# Antibody Fv design against a Psychrilyobacter SelT/SelW/SelH family protein

Target, a SelT/SelW/SelH family protein from unclassified Psychrilyobacter: MKPVLSIEFCISCGYEKRALTLMETFVRLYKNDVSSFNLIPSSGGAFEIKFEDLLIFSKRSEDRFPITEELLRTLDEKIRDKK

Starting Fv, numbered sequentially along each chain: VH: EVQLVQSGPELKKPGASVKVSCKASGYNFTSSGLNWVRQAPGQGLEWMGWIDSDTGRPTYADDFKGRFVFSLDTSVSTAYLQISSLKAEDTAVYYCERLKGGGNWGQGTLVTVSS VL: DIQVTQSPSSLSASVGDRVTITCITSTDILNLVNWYQQKPGKVPKLLISGDGWRMPGVPSRFSGSGSGTDFTLTISSLQPEDVATYYCLQIRRRPDTFGQGTKVEIK

All structures and outcomes here were predicted by a model, and none was measured.

Mutant 1. After light-chain L32I, S49R, G50P and R94Q, the binder showed a large loss in predicted affinity relative to the parent, here the starting design. Light-chain Leu32 had rested against target Thr25 and Leu72, Ser49 against Ile67 and Arg94 against Arg73, while the Gly50 backbone had hydrogen-bonded to Thr68. The mutant could not be placed reliably, so no single replacement could be blamed.

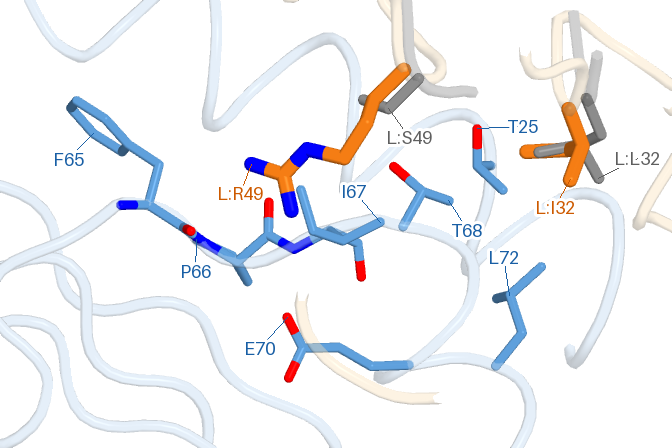
Light-chain L32I and S49R laid onto the parent's pose near target Thr25, Ile67 and Leu72, with old side chains gray, new ones orange and target residues blue. Only one of the repeated predictions is pictured each time, with dashes for its possible hydrogen bonds; only those that persist from model to model count as bonds in the text.

Mutant 2. According to the model, heavy-chain W50F and D52Y together had little effect on binding, and the parent stayed. Tyr52 removed an acid beside target Glu77 and lay against that residue and Arg73. However, Phe50 lost tryptophan's contact with Glu77, heavy-chain Asn35 lost its hydrogen bond to Arg73, and heavy-chain Asp54 came near Glu77. Gains and losses may have cancelled.

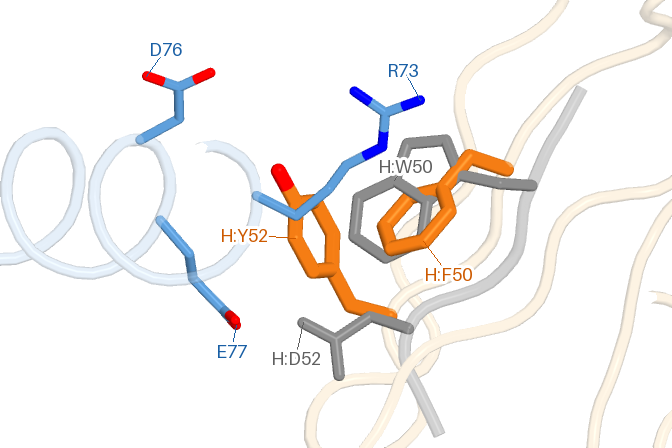
Heavy-chain W50F and D52Y beside target Arg73 and Glu77.

Mutant 3. Heavy-chain D52N alone rendered the binder stickier toward the target in the prediction, and this mutant became the parent. Asp52 had held its negative charge close to target Glu77. Asparagine, similar in size but neutral, donated a hydrogen bond to that carboxylate, probably turning a repulsion into an attraction.

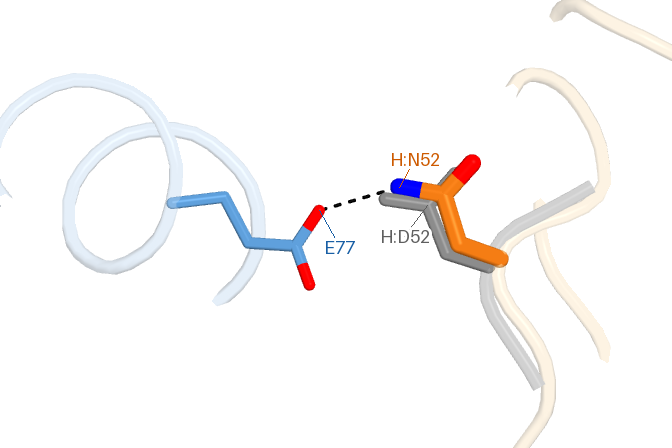
Heavy-chain D52N beside target Glu77.

Mutant 4. The variant with heavy-chain N35Y and N52K and light-chain N31Y and D51N was predicted to bind far less strongly than the parent and was dropped. Lys52 formed a salt bridge with target Glu77 but sat near positive Arg80, and Tyr31 hydrogen-bonded to target Glu24. Meanwhile, Tyr35 gave up hydrogen bonds to target Glu69 and Arg73, and Asn51 the one to Thr68. Heavy-chain Trp50 and Arg57 also lost contacts, so the damage appeared widespread.

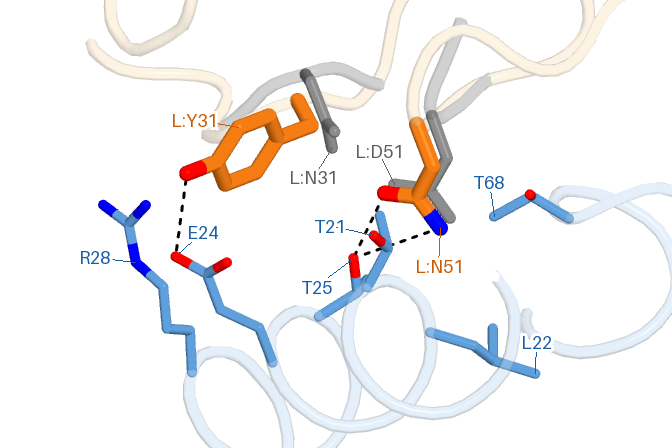
Light-chain D51N and N31Y near target Thr21, Glu24, Thr25 and Thr68.

Mutant 5. With light-chain N31Y alone, the binder was predicted to rank far below the parent, which was kept. Asn31 had only grazed target Thr21 and Thr25, and tyrosine found no lasting contact. Heavy-chain Arg57 lost its salt bridge to target Glu77, and light-chain Met55 left Ile67. The bulky ring may have shifted how the Fv sat, and may have contributed to the previous result too.

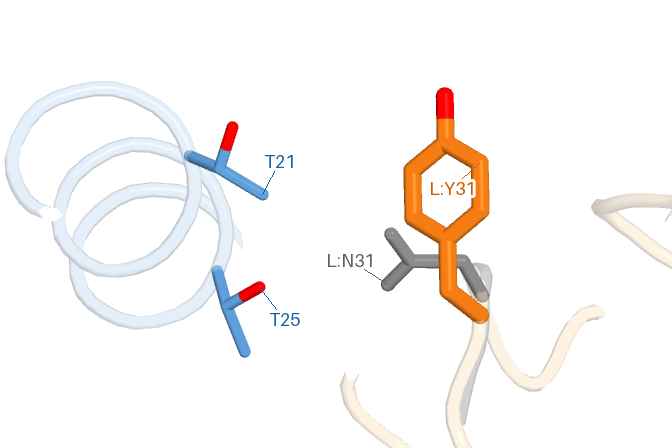
Light-chain N31Y near target Thr21 and Thr25.

Mutant 6. With heavy-chain K100A and light-chain D51L, the modelled grip on the target tightened, and both were carried forward. Asp51 had hydrogen-bonded to target Thr25 and Thr68. Leucine instead nestled among Thr21, Leu22, Thr25 and Thr68, whose methyl groups plausibly suited a hydrophobic partner better than a charge. Light-chain Leu46 gained contact with target Ile67, and Ser49 a hydrogen bond to the Thr68 backbone. Ala100 largely gave up lysine's contact with target Glu70. Neither replacement was tested alone.

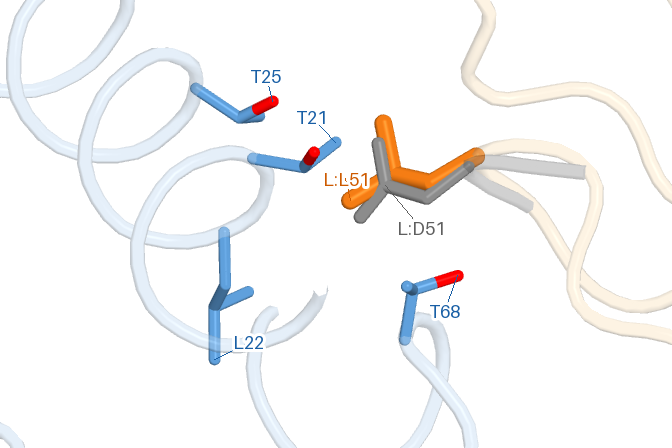
Light-chain D51L among target Thr21, Leu22, Thr25 and Thr68.

Mutant 7. After heavy-chain N52L and light-chain L32N, L51R and R94I, predicted affinity fell far below the parent's, and none was kept. No dependable pose emerged. The replacements removed the groups that had bonded to target Glu77 and Asp76, and put polar or charged side chains where two leucines had covered target Leu22, Thr25 and Leu72. Any of these could have mattered.

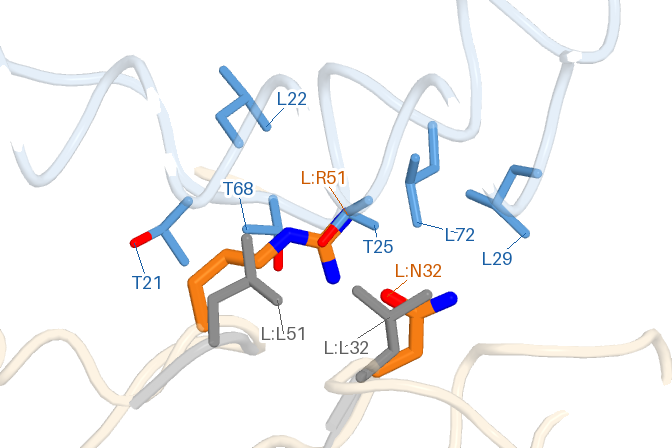
Light-chain L51R and L32N laid onto the parent's pose near target Leu22, Thr25, Thr68 and Leu72.

Mutant 8. The model indicated that light-chain W53L greatly diminished binding, so tryptophan stayed. Its broad ring had spanned target Arg18, Leu22, Pro66, Ile67 and Thr68, whereas leucine just brushed Arg18 and Pro66. Light-chain Leu46 and Ser49 also lost their hold on target Ile67, and Ser49 its bond to the Thr68 backbone. Leucine was probably too small to cover this patch.

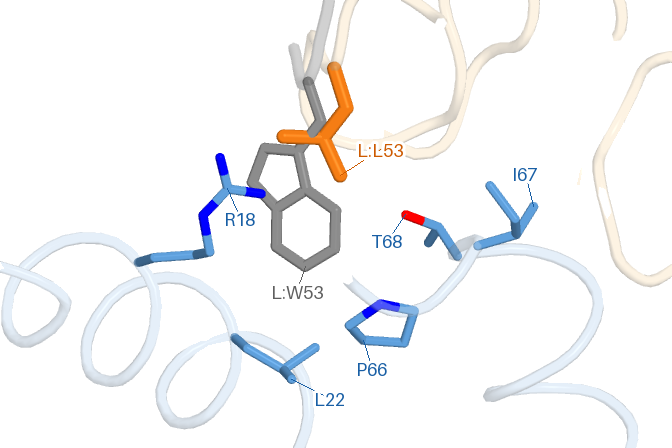
Light-chain W53L against target Arg18, Leu22, Pro66, Ile67 and Thr68.

Mutant 9. Heavy-chain L34M left the binder about as sticky as the parent in the prediction and was not adopted here. Neither side chain made a lasting contact with the target, consistent with a conservative exchange away from the interface.

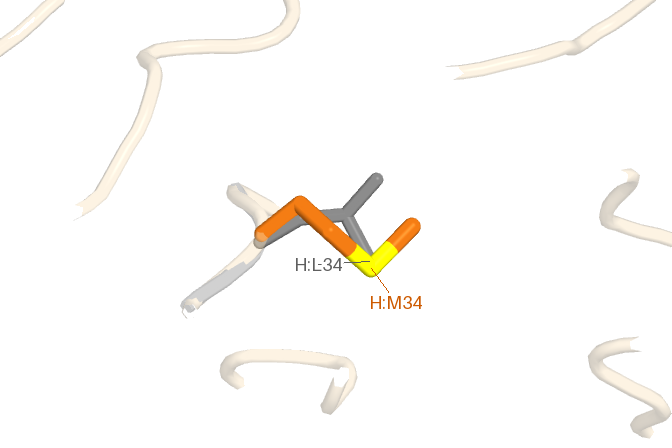
Heavy-chain L34M, with no target residue close enough to be drawn.

Mutant 10. The variant with heavy-chain S53G and A100K and light-chain G52F and D96S was predicted to bind much more weakly than the parent and was set aside. Lys100 regained contact with target Glu70, Phe52 met Lys17, Arg18 and Thr21, and Gly53 stayed clear of the target. Ser96 gave up aspartate's salt bridge to target Arg73, heavy-chain Asn35 lost its bonds to Glu69 and Arg73, and heavy-chain Trp50 left Glu77. The added contacts apparently did not compensate, though the cause was not isolated.

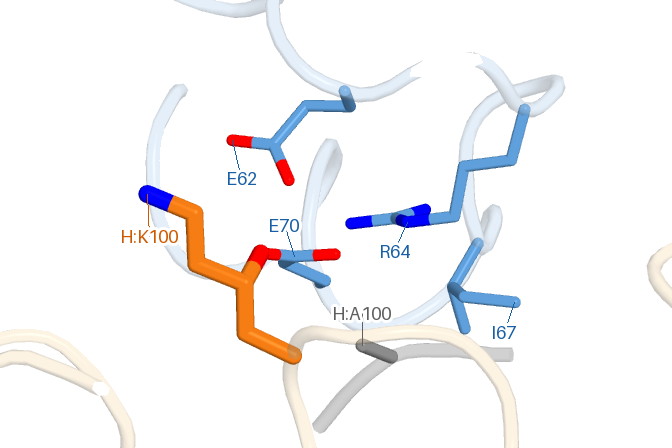
Heavy-chain A100K near target Glu62, Arg64, Ile67 and Glu70.

Mutant 11. With heavy-chain N52E and light-chain L32I, the binder was predicted to rank far below the parent, and both were discarded. Glu52 reached target Arg80 for a salt bridge, but put an acid back beside Glu77 in place of a hydrogen bond. Ile32 kept target Leu72 while trading Thr25 for Leu29, and light-chain Trp53 lost Thr68. Charge repulsion and altered packing could both have contributed.

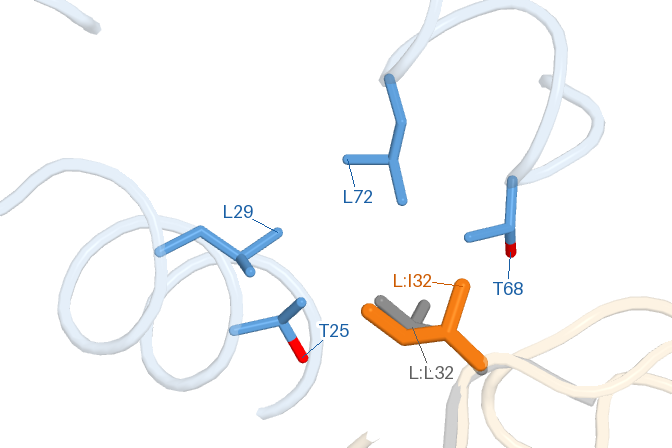
Light-chain L32I among target Thr25, Leu29, Thr68 and Leu72.

Mutant 12. With heavy-chain L34M and G102N and light-chain R94L and D96S, the computed grip tightened, giving a new parent. Leu94 still lay against target Arg73 without arginine's like charge, and Ser96 removed an acid near target Glu69. Salt bridges to target Asp76 and Arg73 were lost, as was the heavy-chain Asn35 bond to Arg73, but light-chain Ile91 gained contact with Thr68 and a backbone hydrogen bond to Arg73. Neither heavy-chain replacement touched the target steadily. Relief of repulsion was a plausible explanation, although D96S had also appeared in mutant 10 and could not take the credit alone.

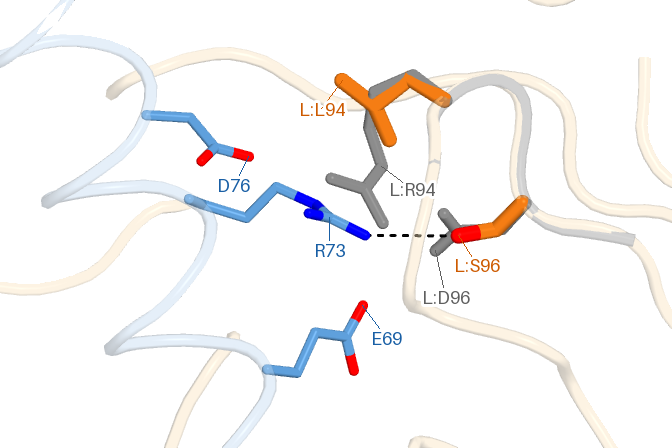
Light-chain R94L and D96S near target Glu69, Arg73 and Asp76.

Mutant 13. After light-chain L32D and L94I, the binder showed a steep drop in predicted affinity, and the parent stayed. Ile94 kept its contact with target Arg73, but Asp32 hardly reached the Thr25, Leu29 and Leu72 patch that leucine had covered. Light-chain Ser49, Leu51 and Trp53 each lost a contact too. A charge facing this hydrophobic surface was the likelier cause.

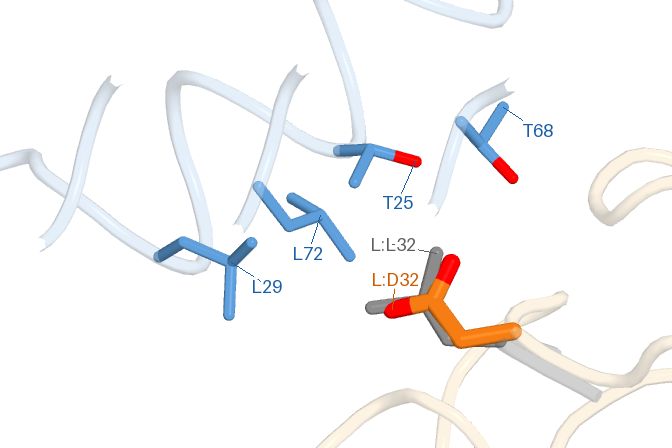
Light-chain L32D near target Thr25, Leu29 and Leu72.

Mutant 14. In the model, heavy-chain N52A, S53A and A100R with light-chain R92Y left binding about unchanged, and none was kept. Arg100 formed salt bridges with target Glu62 and Glu70 but sat near Arg64, while heavy-chain Arg98 lost its own bridge to Glu62. Ala52 gave up the hydrogen bond to target Glu77, Ala53 made no steady contact, and Tyr92 rested on target Leu29 as arginine had. New polar contacts may simply have offset lost ones.

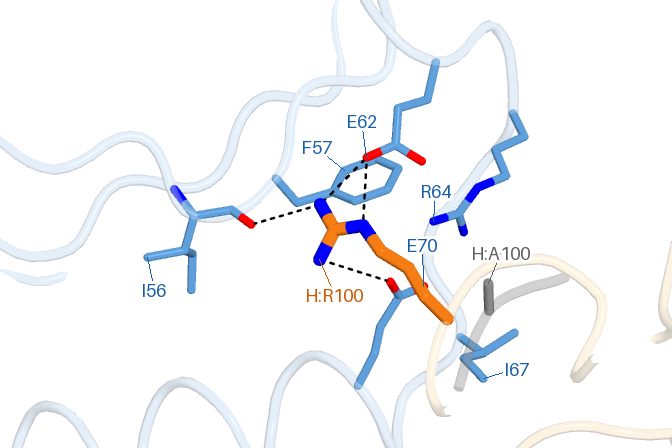
Heavy-chain A100R near target Ile56, Glu62, Arg64 and Glu70.

Mutant 15. Heavy-chain R57H made the binder no more or less sticky in the prediction, and the parent stayed. Histidine removed a positive charge near target Arg80 but only grazed that residue and Glu77, and heavy-chain Arg98 lost its salt bridge to target Glu62. Any relief of repulsion seemed small or offset.

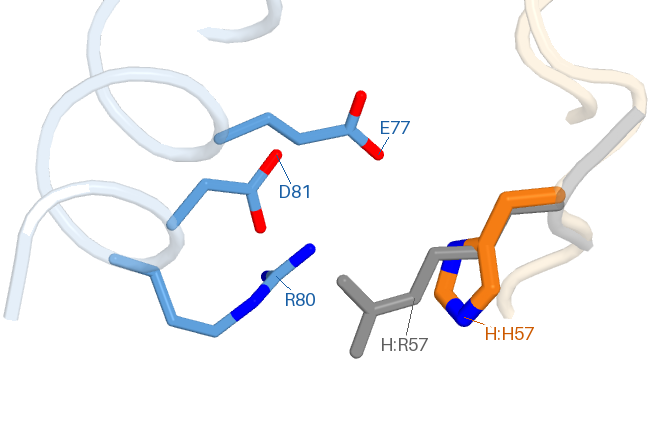
Heavy-chain R57H near target Glu77, Arg80 and Asp81.

The best design was mutant 12, predicted to bind far better than the start and with a confidently modelled interface. It carried heavy-chain L34M, D52N, K100A and G102N and light-chain D51L, R94L and D96S.

Final Fv: VH: EVQLVQSGPELKKPGASVKVSCKASGYNFTSSGMNWVRQAPGQGLEWMGWINSDTGRPTYADDFKGRFVFSLDTSVSTAYLQISSLKAEDTAVYYCERLAGNGNWGQGTLVTVSS VL: DIQVTQSPSSLSASVGDRVTITCITSTDILNLVNWYQQKPGKVPKLLISGLGWRMPGVPSRFSGSGSGTDFTLTISSLQPEDVATYYCLQIRRLPSTFGQGTKVEIK

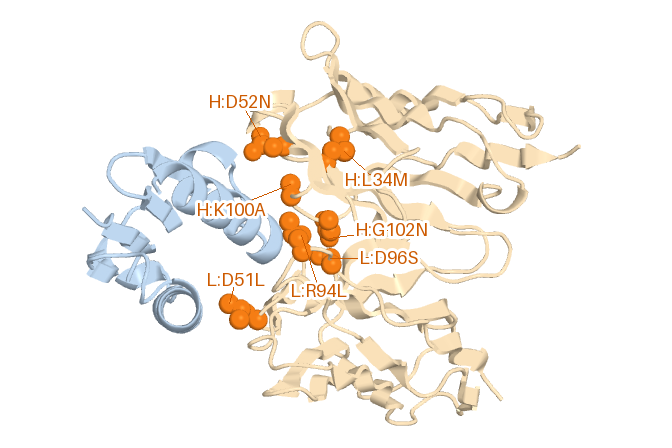
The final complex, with the target pale blue, the binder pale orange and side chains that differ from the start as orange spheres.

The predictions favored hydrophobic cover for the target surface formed by Leu22, Thr25, Leu29, Pro66, Ile67, Thr68 and Leu72. That meant a large aromatic at light-chain 53 and leucines at light-chain 32 and 51, although the leucines were only tested alongside other replacements. Light-chain Ser49 and Gly50 added hydrogen bonds to target Thr68.

Around target Glu69, Arg73 and Glu77, where opposite charges lay close together, the predictions mostly favored neutral partners. Asparagines at heavy-chain 35 and 52 and light-chain 34 supplied hydrogen bonds, while heavy-chain Trp50 and Leu99 and light-chain Ile91 and Leu94 supplied packing. Extra salt bridges were no guarantee of a predicted gain. The choices to avoid were an acid beside target Glu77, a bulky ring at light-chain 31, a smaller side chain in place of light-chain Trp53 and, probably, a charge at light-chain 32.